The starting design is a nanobody (VHH) of 117 residues, set against a helix-turn-helix protein from Hyphomicrobiales mainly through its CDR2 and CDR3 loops.

Target sequence: MTGRDFSLLAAQIRAARGLLGWSQDYLAKGCKMHRSTLADLEGGKREPHEATLSVLMNELAAAGIQFTETGVQFRKWPPKTYVPSGVKSKK

Starting binder sequence: EVQLVESGGGLVQPGGSLTLSCAASGFTFSNYAMAWYRQAPGKKRELVAFIIAGGFTRYMDSVKGRFTISRDNAKNSVYLQMNSLRAEDTAVYYCAAIDYSERRTSWGQGTLVTVSS

In silico complex, binder last:
Amino acid sequence: MTGRDFSLLAAQIRAARGLLGWSQDYLAKGCKMHRSTLADLEGGKREPHEATLSVLMNELAAAGIQFTETGVQFRKWPPKTYVPSGVKSKK
Amino acid sequence: EVQLVESGGGLVQPGGSLTLSCAASGFTFSNYAMAWYRQAPGKKRELVAFIIAGGFTRYMDSVKGRFTISRDNAKNSVYLQMNSLRAEDTAVYYCAAIDYSERRTSWGQGTLVTVSS
Repeated sequence: MTGRDFSLLAAQIRAARGLLGWSQDYLAKGCKMHRSTLADLEGGKREPHEATLSVLMNELAAAGIQFTETGVQFRKWPPKTYVPSGVKSKK
Repeated sequence: EVQLVESGGGLVQPGGSLTLSCAASGFTFSNYAMAWYRQAPGKKRELVAFIIAGGFTRYMDSVKGRFTISRDNAKNSVYLQMNSLRAEDTAVYYCAAIDYSERRTSWGQGTLVTVSS
């Protein structure tokens, strides 16, 4: 088990998007964060503040994603349809 | 029912070390982010360190390099190794379990750490 591996976290977020079929832009919008913030995180360029990570974890968990020691999975298949909070906002 | 039991607090001299432990039950431990918070007299409770299921950690600035959070999913336990302790680390330390899907934080009863000469 890795103790604290930012590259693992970045890979897990990318994989979670893959499971959900979400673009990087869609997840960033859903979390009400700038796309560049998510891109830097996923690219291993910038570790997230705790608050940023909490928002990501809440939205991904609401979409049915469970983080594990080395990966991600759906808590239950099939997952419920979920639209991220920031995407629900009116145009 | 989520239960968190902290242990390992006590009196220690400045520069000393302590290991706090938190035994968890009543939930699927490996699915939770775990954290240590502390509250000194007259101050608000503050995040000290947290660790997600995959092992990613964050620390408050004043404890970086001195404190290490870790977890043992097989033992349903989370730990805080505290080194180079200072008087300002004196506080009640709380274990917390964070359920992101339910947006809920569960708390232990706390364990007192006193750092004094």

All structures and binding effects described here come from computation, and none is measured. Numbering is sequential along each chain and follows no antibody scheme.

In CDR2, binder F56 nestles among target F6, L9, E47, P48 and L53, binder R58 forms a salt bridge with target E47, and binder A53 rests on target T68. Binder F50 covers target E50 and L53, with framework L47 also against E50. In CDR3, Y100 lies along the target helix at S54, M57 and N58, while R103 touches target N58 and pairs with E59. Binder N31 hydrogen-bonds through its backbone to target Q66, and binder N73 hydrogen-bonds to target E69. Each candidate carries swaps in the binder and is compared with the parent sequence, the best design up to that point.

The first candidate, F56→Y, is less likely to bind, by the model. The swap adds a hydroxyl to a ring surrounded by target F6, L9, E47, P48 and L53. A polar group can be costly in such a largely nonpolar spot, but the variant cannot be placed reliably, so the cause is uncertain.

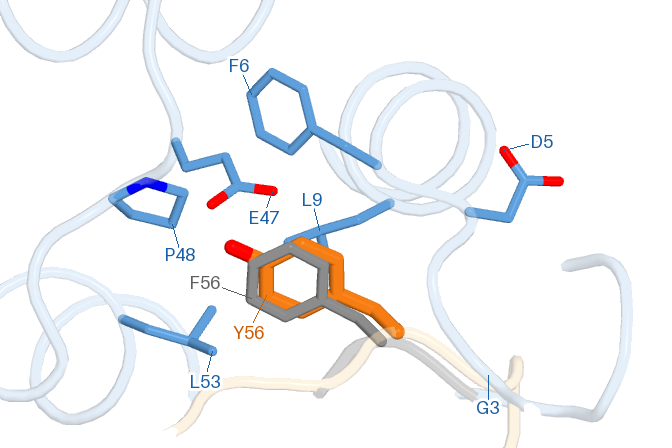
Binder F56→Y near target F6, L9, E47, P48 and L53, with the old side chain gray, the new one orange and target residues blue. The close-ups each come from a single predicted structure, whose polar contacts are dashed; the description keeps to bonds found in a majority of the models.

Y100→S is expected to reduce affinity. Tyrosine spans target S54, M57 and N58, a stretch of helix that serine is too short to cover. Lost surface contact is a plausible cause, although no dependable pose shows it.

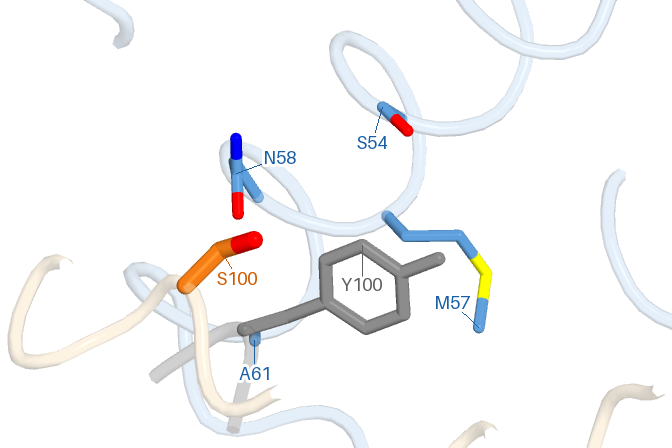
Binder Y100→S laid onto the parent's pose, beside target S54, M57, N58 and A61.

For T57→V, the predicted effect is negative. Binder T57 has no consistent target contact in the parent sequence and the variant's placement is uncertain, so contacts do not explain the result. Valine keeps threonine's branched shape but gives up its hydroxyl.

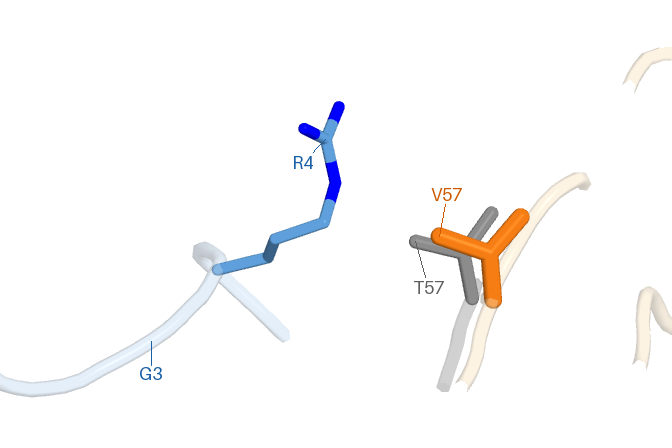
Binder T57→V with target G3 and R4.

The double swap A53→R/R103→I is predicted to be damaging. It puts a long, charged side chain where alanine meets target T68, and removes the arginine that reaches target N58 and E59. Crowding or the missing salt bridge could be responsible. The swaps are not tested separately, and the new contacts are unresolved.

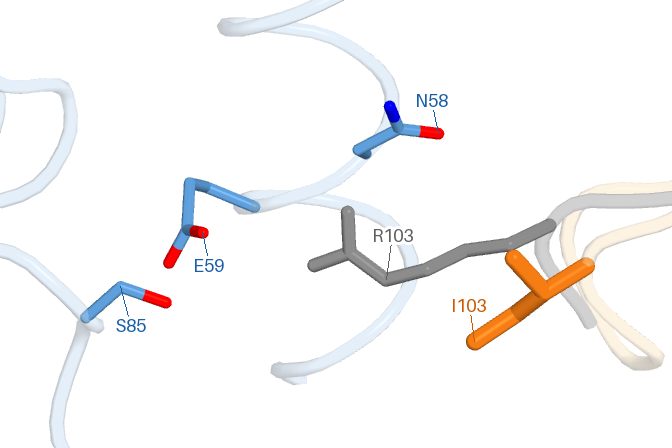
Binder R103→I laid onto the parent's pose, near target N58, E59 and S85.

F56→D lowers the modelled likelihood of binding. The ring that fits against target F6, L9, P48 and L53 gives way to a short carboxylate, and no trustworthy complex results. Aspartate probably suits neither this hydrophobic patch nor the neighboring negative charge of target E47.

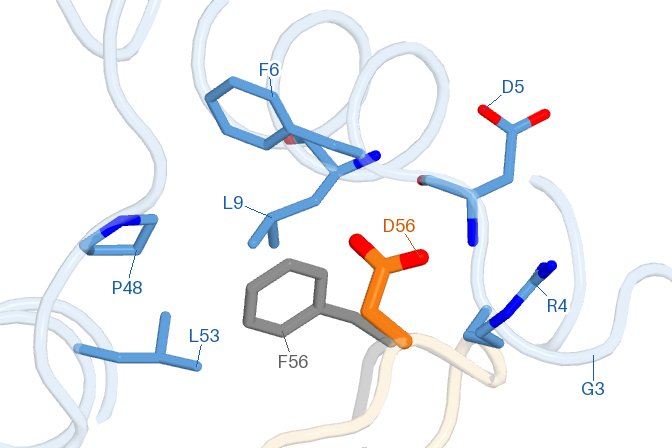
Binder F56→D laid onto the parent's pose, among target F6, L9, P48 and L53.

With G55→L, affinity is expected to fall. Binder G55 only grazes target D5, and the leucine variant has no well-defined position. The loop may need glycine's small size or backbone freedom, but the contacts do not settle this.

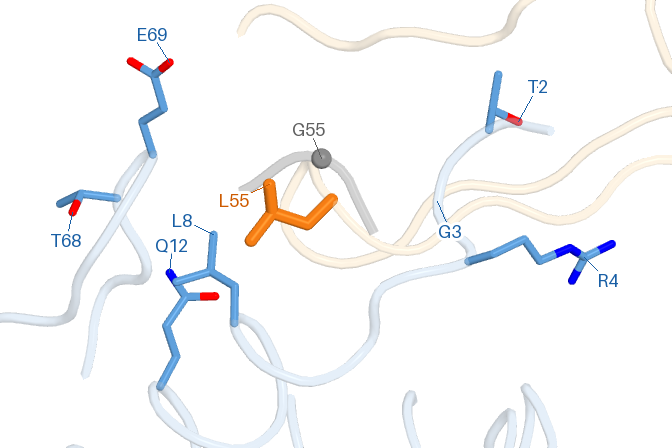
Binder G55→L with target R4, L8, Q12, T68 and E69.

N31→D/R58→S has a negative predicted effect. In the parent sequence, N31 contacts target Q66 and R58 pairs with target E47, whereas the candidate's contacts cannot be assigned. Both swaps make the binder more negative, which may be unwelcome on a surface with several glutamates, but neither can be singled out.

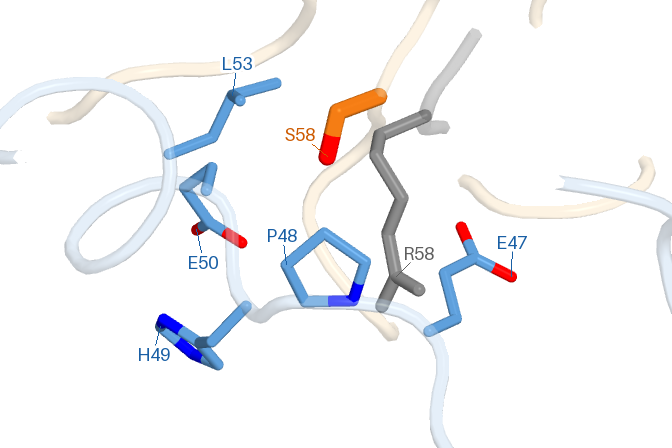
Binder R58→S beside target E47, P48, H49, E50 and L53.

Y100→F leaves the binder less likely to bind, by the model. Phenylalanine retains the ring that lies along target S54, M57 and N58, yet the complex becomes uncertain. This suggests that the hydroxyl matters, although the parent sequence shows no hydrogen bond from it to the target that would explain why.

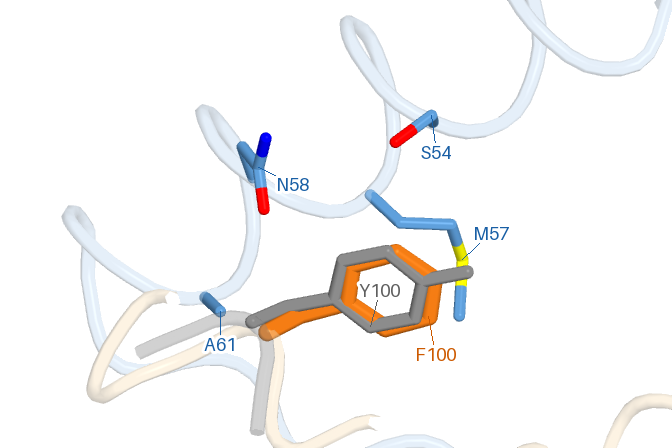
Binder Y100→F with target S54, M57, N58 and A61.

R58→V is expected to enhance affinity. The salt bridge to target E47 disappears, and valine settles against target E50, which binder L47 and F50 also contact in the starting design. An exposed salt bridge often contributes little because water competes for both charges, and a compact side chain against the carbon stem of a glutamate may be worth more here. This candidate becomes the parent sequence.

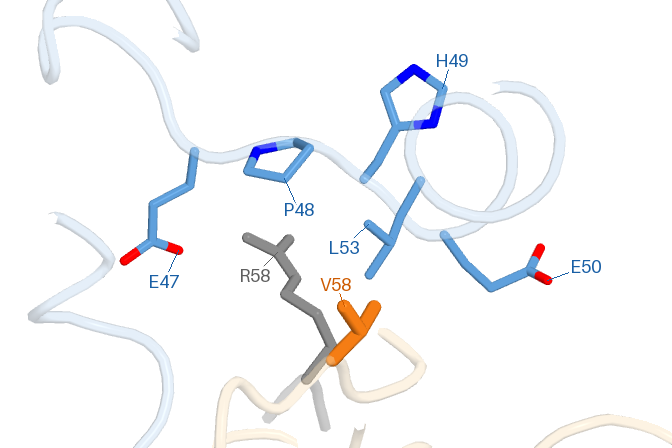
Binder R58→V beside target E47, P48, H49, E50 and L53.

N31→F is predicted to be tolerated, with no clear change. The hydrogen bond to target Q66 survives, as it comes from the binder's backbone. The ring adds contact with Q66, while elsewhere binder S101 loses touch with target R75. The parent sequence keeps N31.

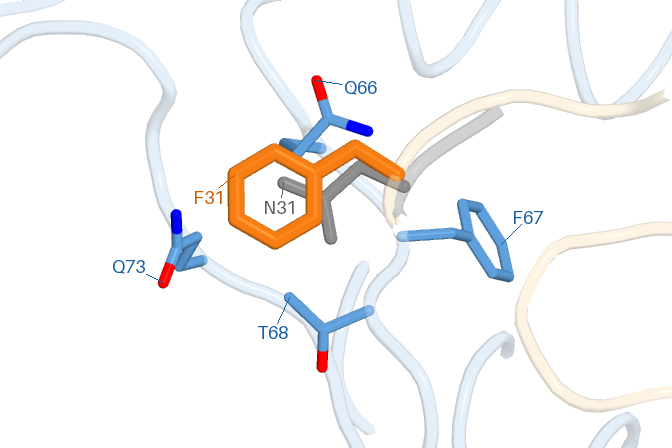
Binder N31→F near target Q66, F67, T68 and Q73.

F56→Y, now made alongside V58, leaves predicted affinity about the same. Tyrosine preserves the contacts with target F6, L9, P48 and L53 and adds hydrogen bonds to target R4 and E47. These may only repay the cost of taking the hydroxyl out of water. The swap is not kept, but its different outcome beside binder R58 suggests that its value depends on its neighbors.

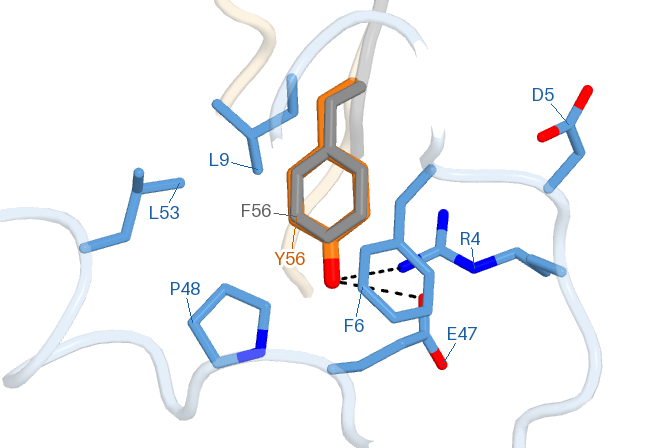
Binder F56→Y among target R4, F6, L9, E47, P48 and L53.

F56→S is predicted to be severely damaging. Serine cannot fill the space that phenylalanine occupies between target F6, L9, P48 and L53, and the model finds no convincing arrangement for the complex. Together with the aspartate result, this points to a need for a large ring at this position.

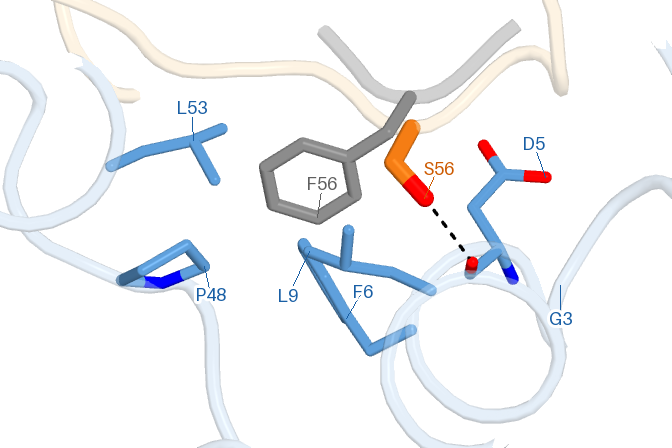
Binder F56→S with target F6, L9, P48 and L53.

The candidate G54→H/R103→E is far less likely to bind, by the model. Binder G54 skims target L8, T68 and E69, where histidine may not fit. Binder R103 pairs with target E59, which glutamate would tend to repel. With both changed and no reliable pose, the loss cannot be assigned to either.

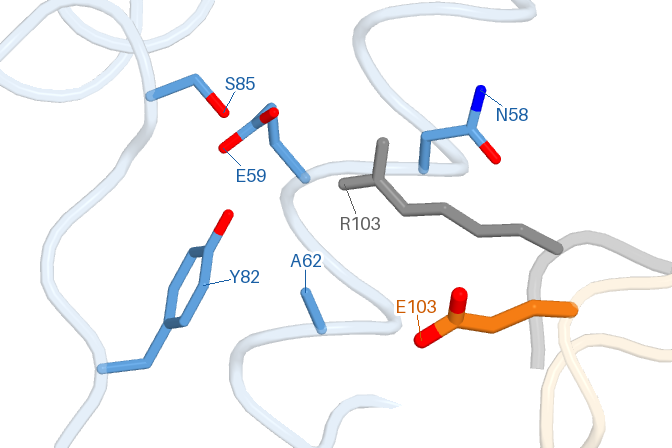
Binder R103→E laid onto the parent's pose, near target N58, E59, A62 and Y82.

For A53→D, the predicted effect is strongly negative. Alanine's contact with target T68 is lost, and aspartate only brushes target M57, Q66 and F67. Binder N31 loses its hydrogen bond to target Q66, and binder S101 leaves target R75. New contacts join binder I52 to target M57 and binder R103 to target N58, and binder K64 forms a salt bridge with target E47. The charged group seems to push the binder into a poorer seating that these gains do not rescue.

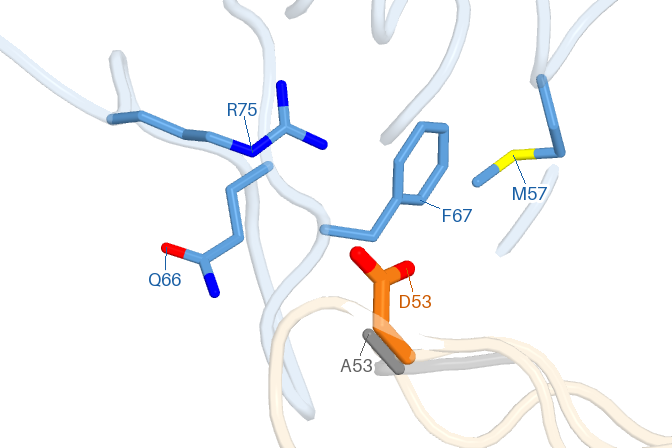
Binder A53→D with the old binder laid onto the new pose, near target M57, Q66, F67 and R75.

S101→A makes no appreciable difference to expected affinity. Serine and alanine both lean on target R75, so the hydroxyl appears dispensable for that contact. The parent sequence retains S101.

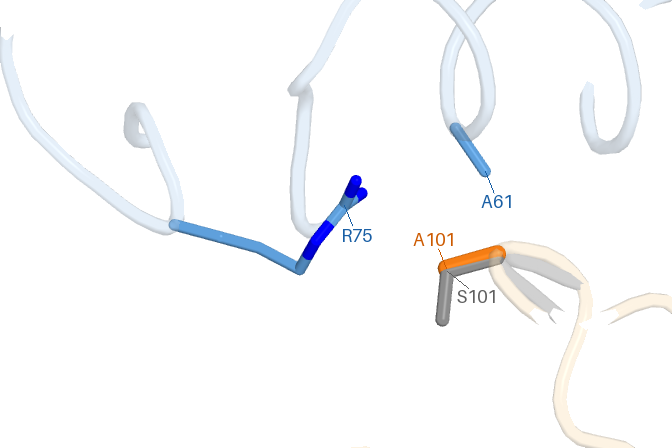
Binder S101→A with target A61 and R75.

I52→L/F56→Y is predicted to be advantageous. Binder I52 makes only glancing contact with target L9 and L53, whereas leucine, which branches farther from the backbone, sits against target L53 and M57. Binder Y56 keeps the ring's hydrophobic contacts and again hydrogen-bonds to target R4 and E47. Since F56→Y alone is neutral on this same parent sequence, the gain appears to need leucine, by itself or in concert with tyrosine. Both swaps are carried forward.

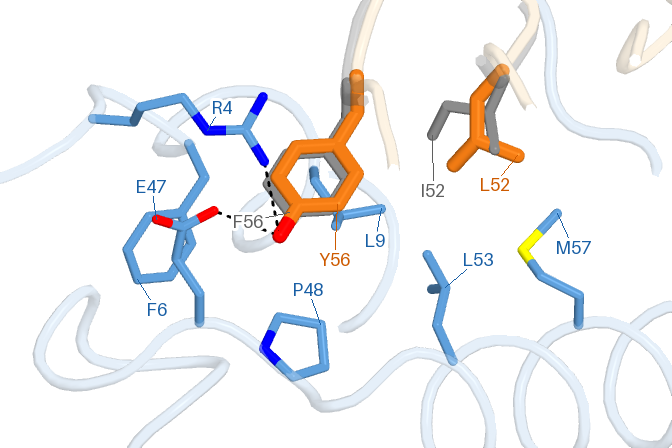
Binder I52→L/F56→Y among target R4, F6, L9, E47, P48, L53 and M57.

A53→N is expected to reduce affinity. Asparagine keeps contact with target T68, reaches target F67 and hydrogen-bonds to its backbone. Binder N73 also comes against target E69. In CDR3, however, Y100 loses target N58 and R103 loses its salt bridge to target E59. As with aspartate, a side chain larger than alanine seems to disturb the fit elsewhere, and A53 stays.

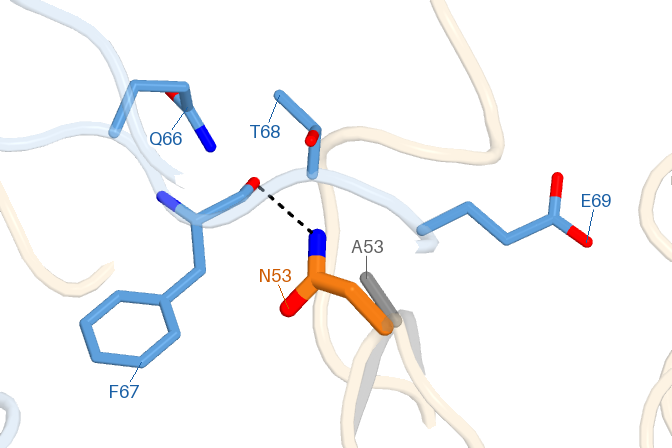
Binder A53→N near target Q66, F67, T68 and E69.

S101→A, repeated on the parent sequence carrying L52, Y56 and V58, has a positive predicted effect. Here serine is only loosely in touch with target A61 and R75, while alanine rests directly on A61. The CDR2 swaps may have seated CDR3 so that a methyl group finds a nonpolar partner, which would account for the earlier neutral result. The swap is kept.

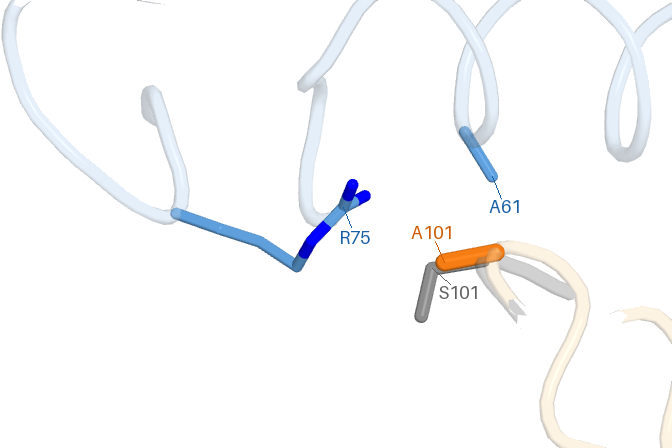
Binder S101→A beside target A61 and R75.

The best design overall carries I52→L/F56→Y/R58→V/S101→A. By the model it is far more likely to bind than the starting design, though confidence in its predicted interface is only moderate.

Final binder sequence: EVQLVESGGGLVQPGGSLTLSCAASGFTFSNYAMAWYRQAPGKKRELVAFILAGGYTVYMDSVKGRFTISRDNAKNSVYLQMNSLRAEDTAVYYCAAIDYAERRTSWGQGTLVTVSS

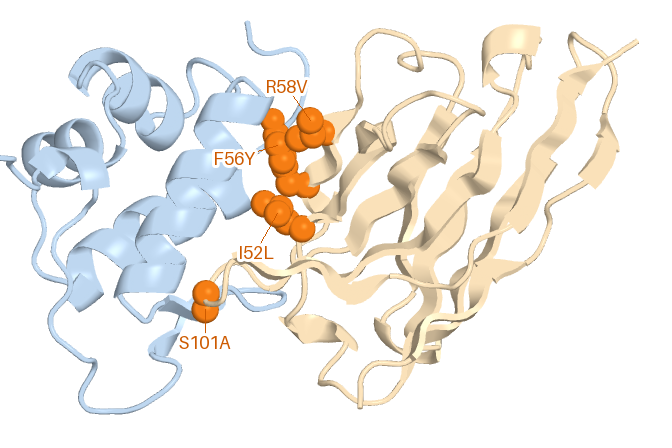
The whole final complex, with the target pale blue, the binder pale orange and the side chains that differ from the start as orange spheres.

Against this target, the predictions favor a largely hydrophobic CDR2 face built around an aromatic residue at binder position 56, which covers target F6, L9 and L53. Phenylalanine serves there, and so does tyrosine once V58 is present, with hydrogen bonds to target R4 and E47. Leucine at binder position 52, tested only together with Y56, extends the contact across target L53 and M57. Compact valine is preferred to arginine at binder position 58, where it joins binder L47, F50 and M60 around target E50. Binder T57 is worth keeping, and in the final complex it hydrogen-bonds to target R4.

Along the target helix, the predictions favor tyrosine at binder position 100 against target M57 and N58 and, with the final CDR2, alanine at 101 against target A61. They also favor a small alanine at binder position 53, next to target T68. Binder position 31 hydrogen-bonds through its backbone and accepts either asparagine or phenylalanine. The swaps predicted to be worth avoiding are small polar or acidic residues at binder position 56, larger polar or charged ones at 53, leucine at 55, and serine or phenylalanine at 100. Keeping binder G54, and the salt bridge from binder R103 to target E59, also looks prudent, although those positions are changed only in double swaps.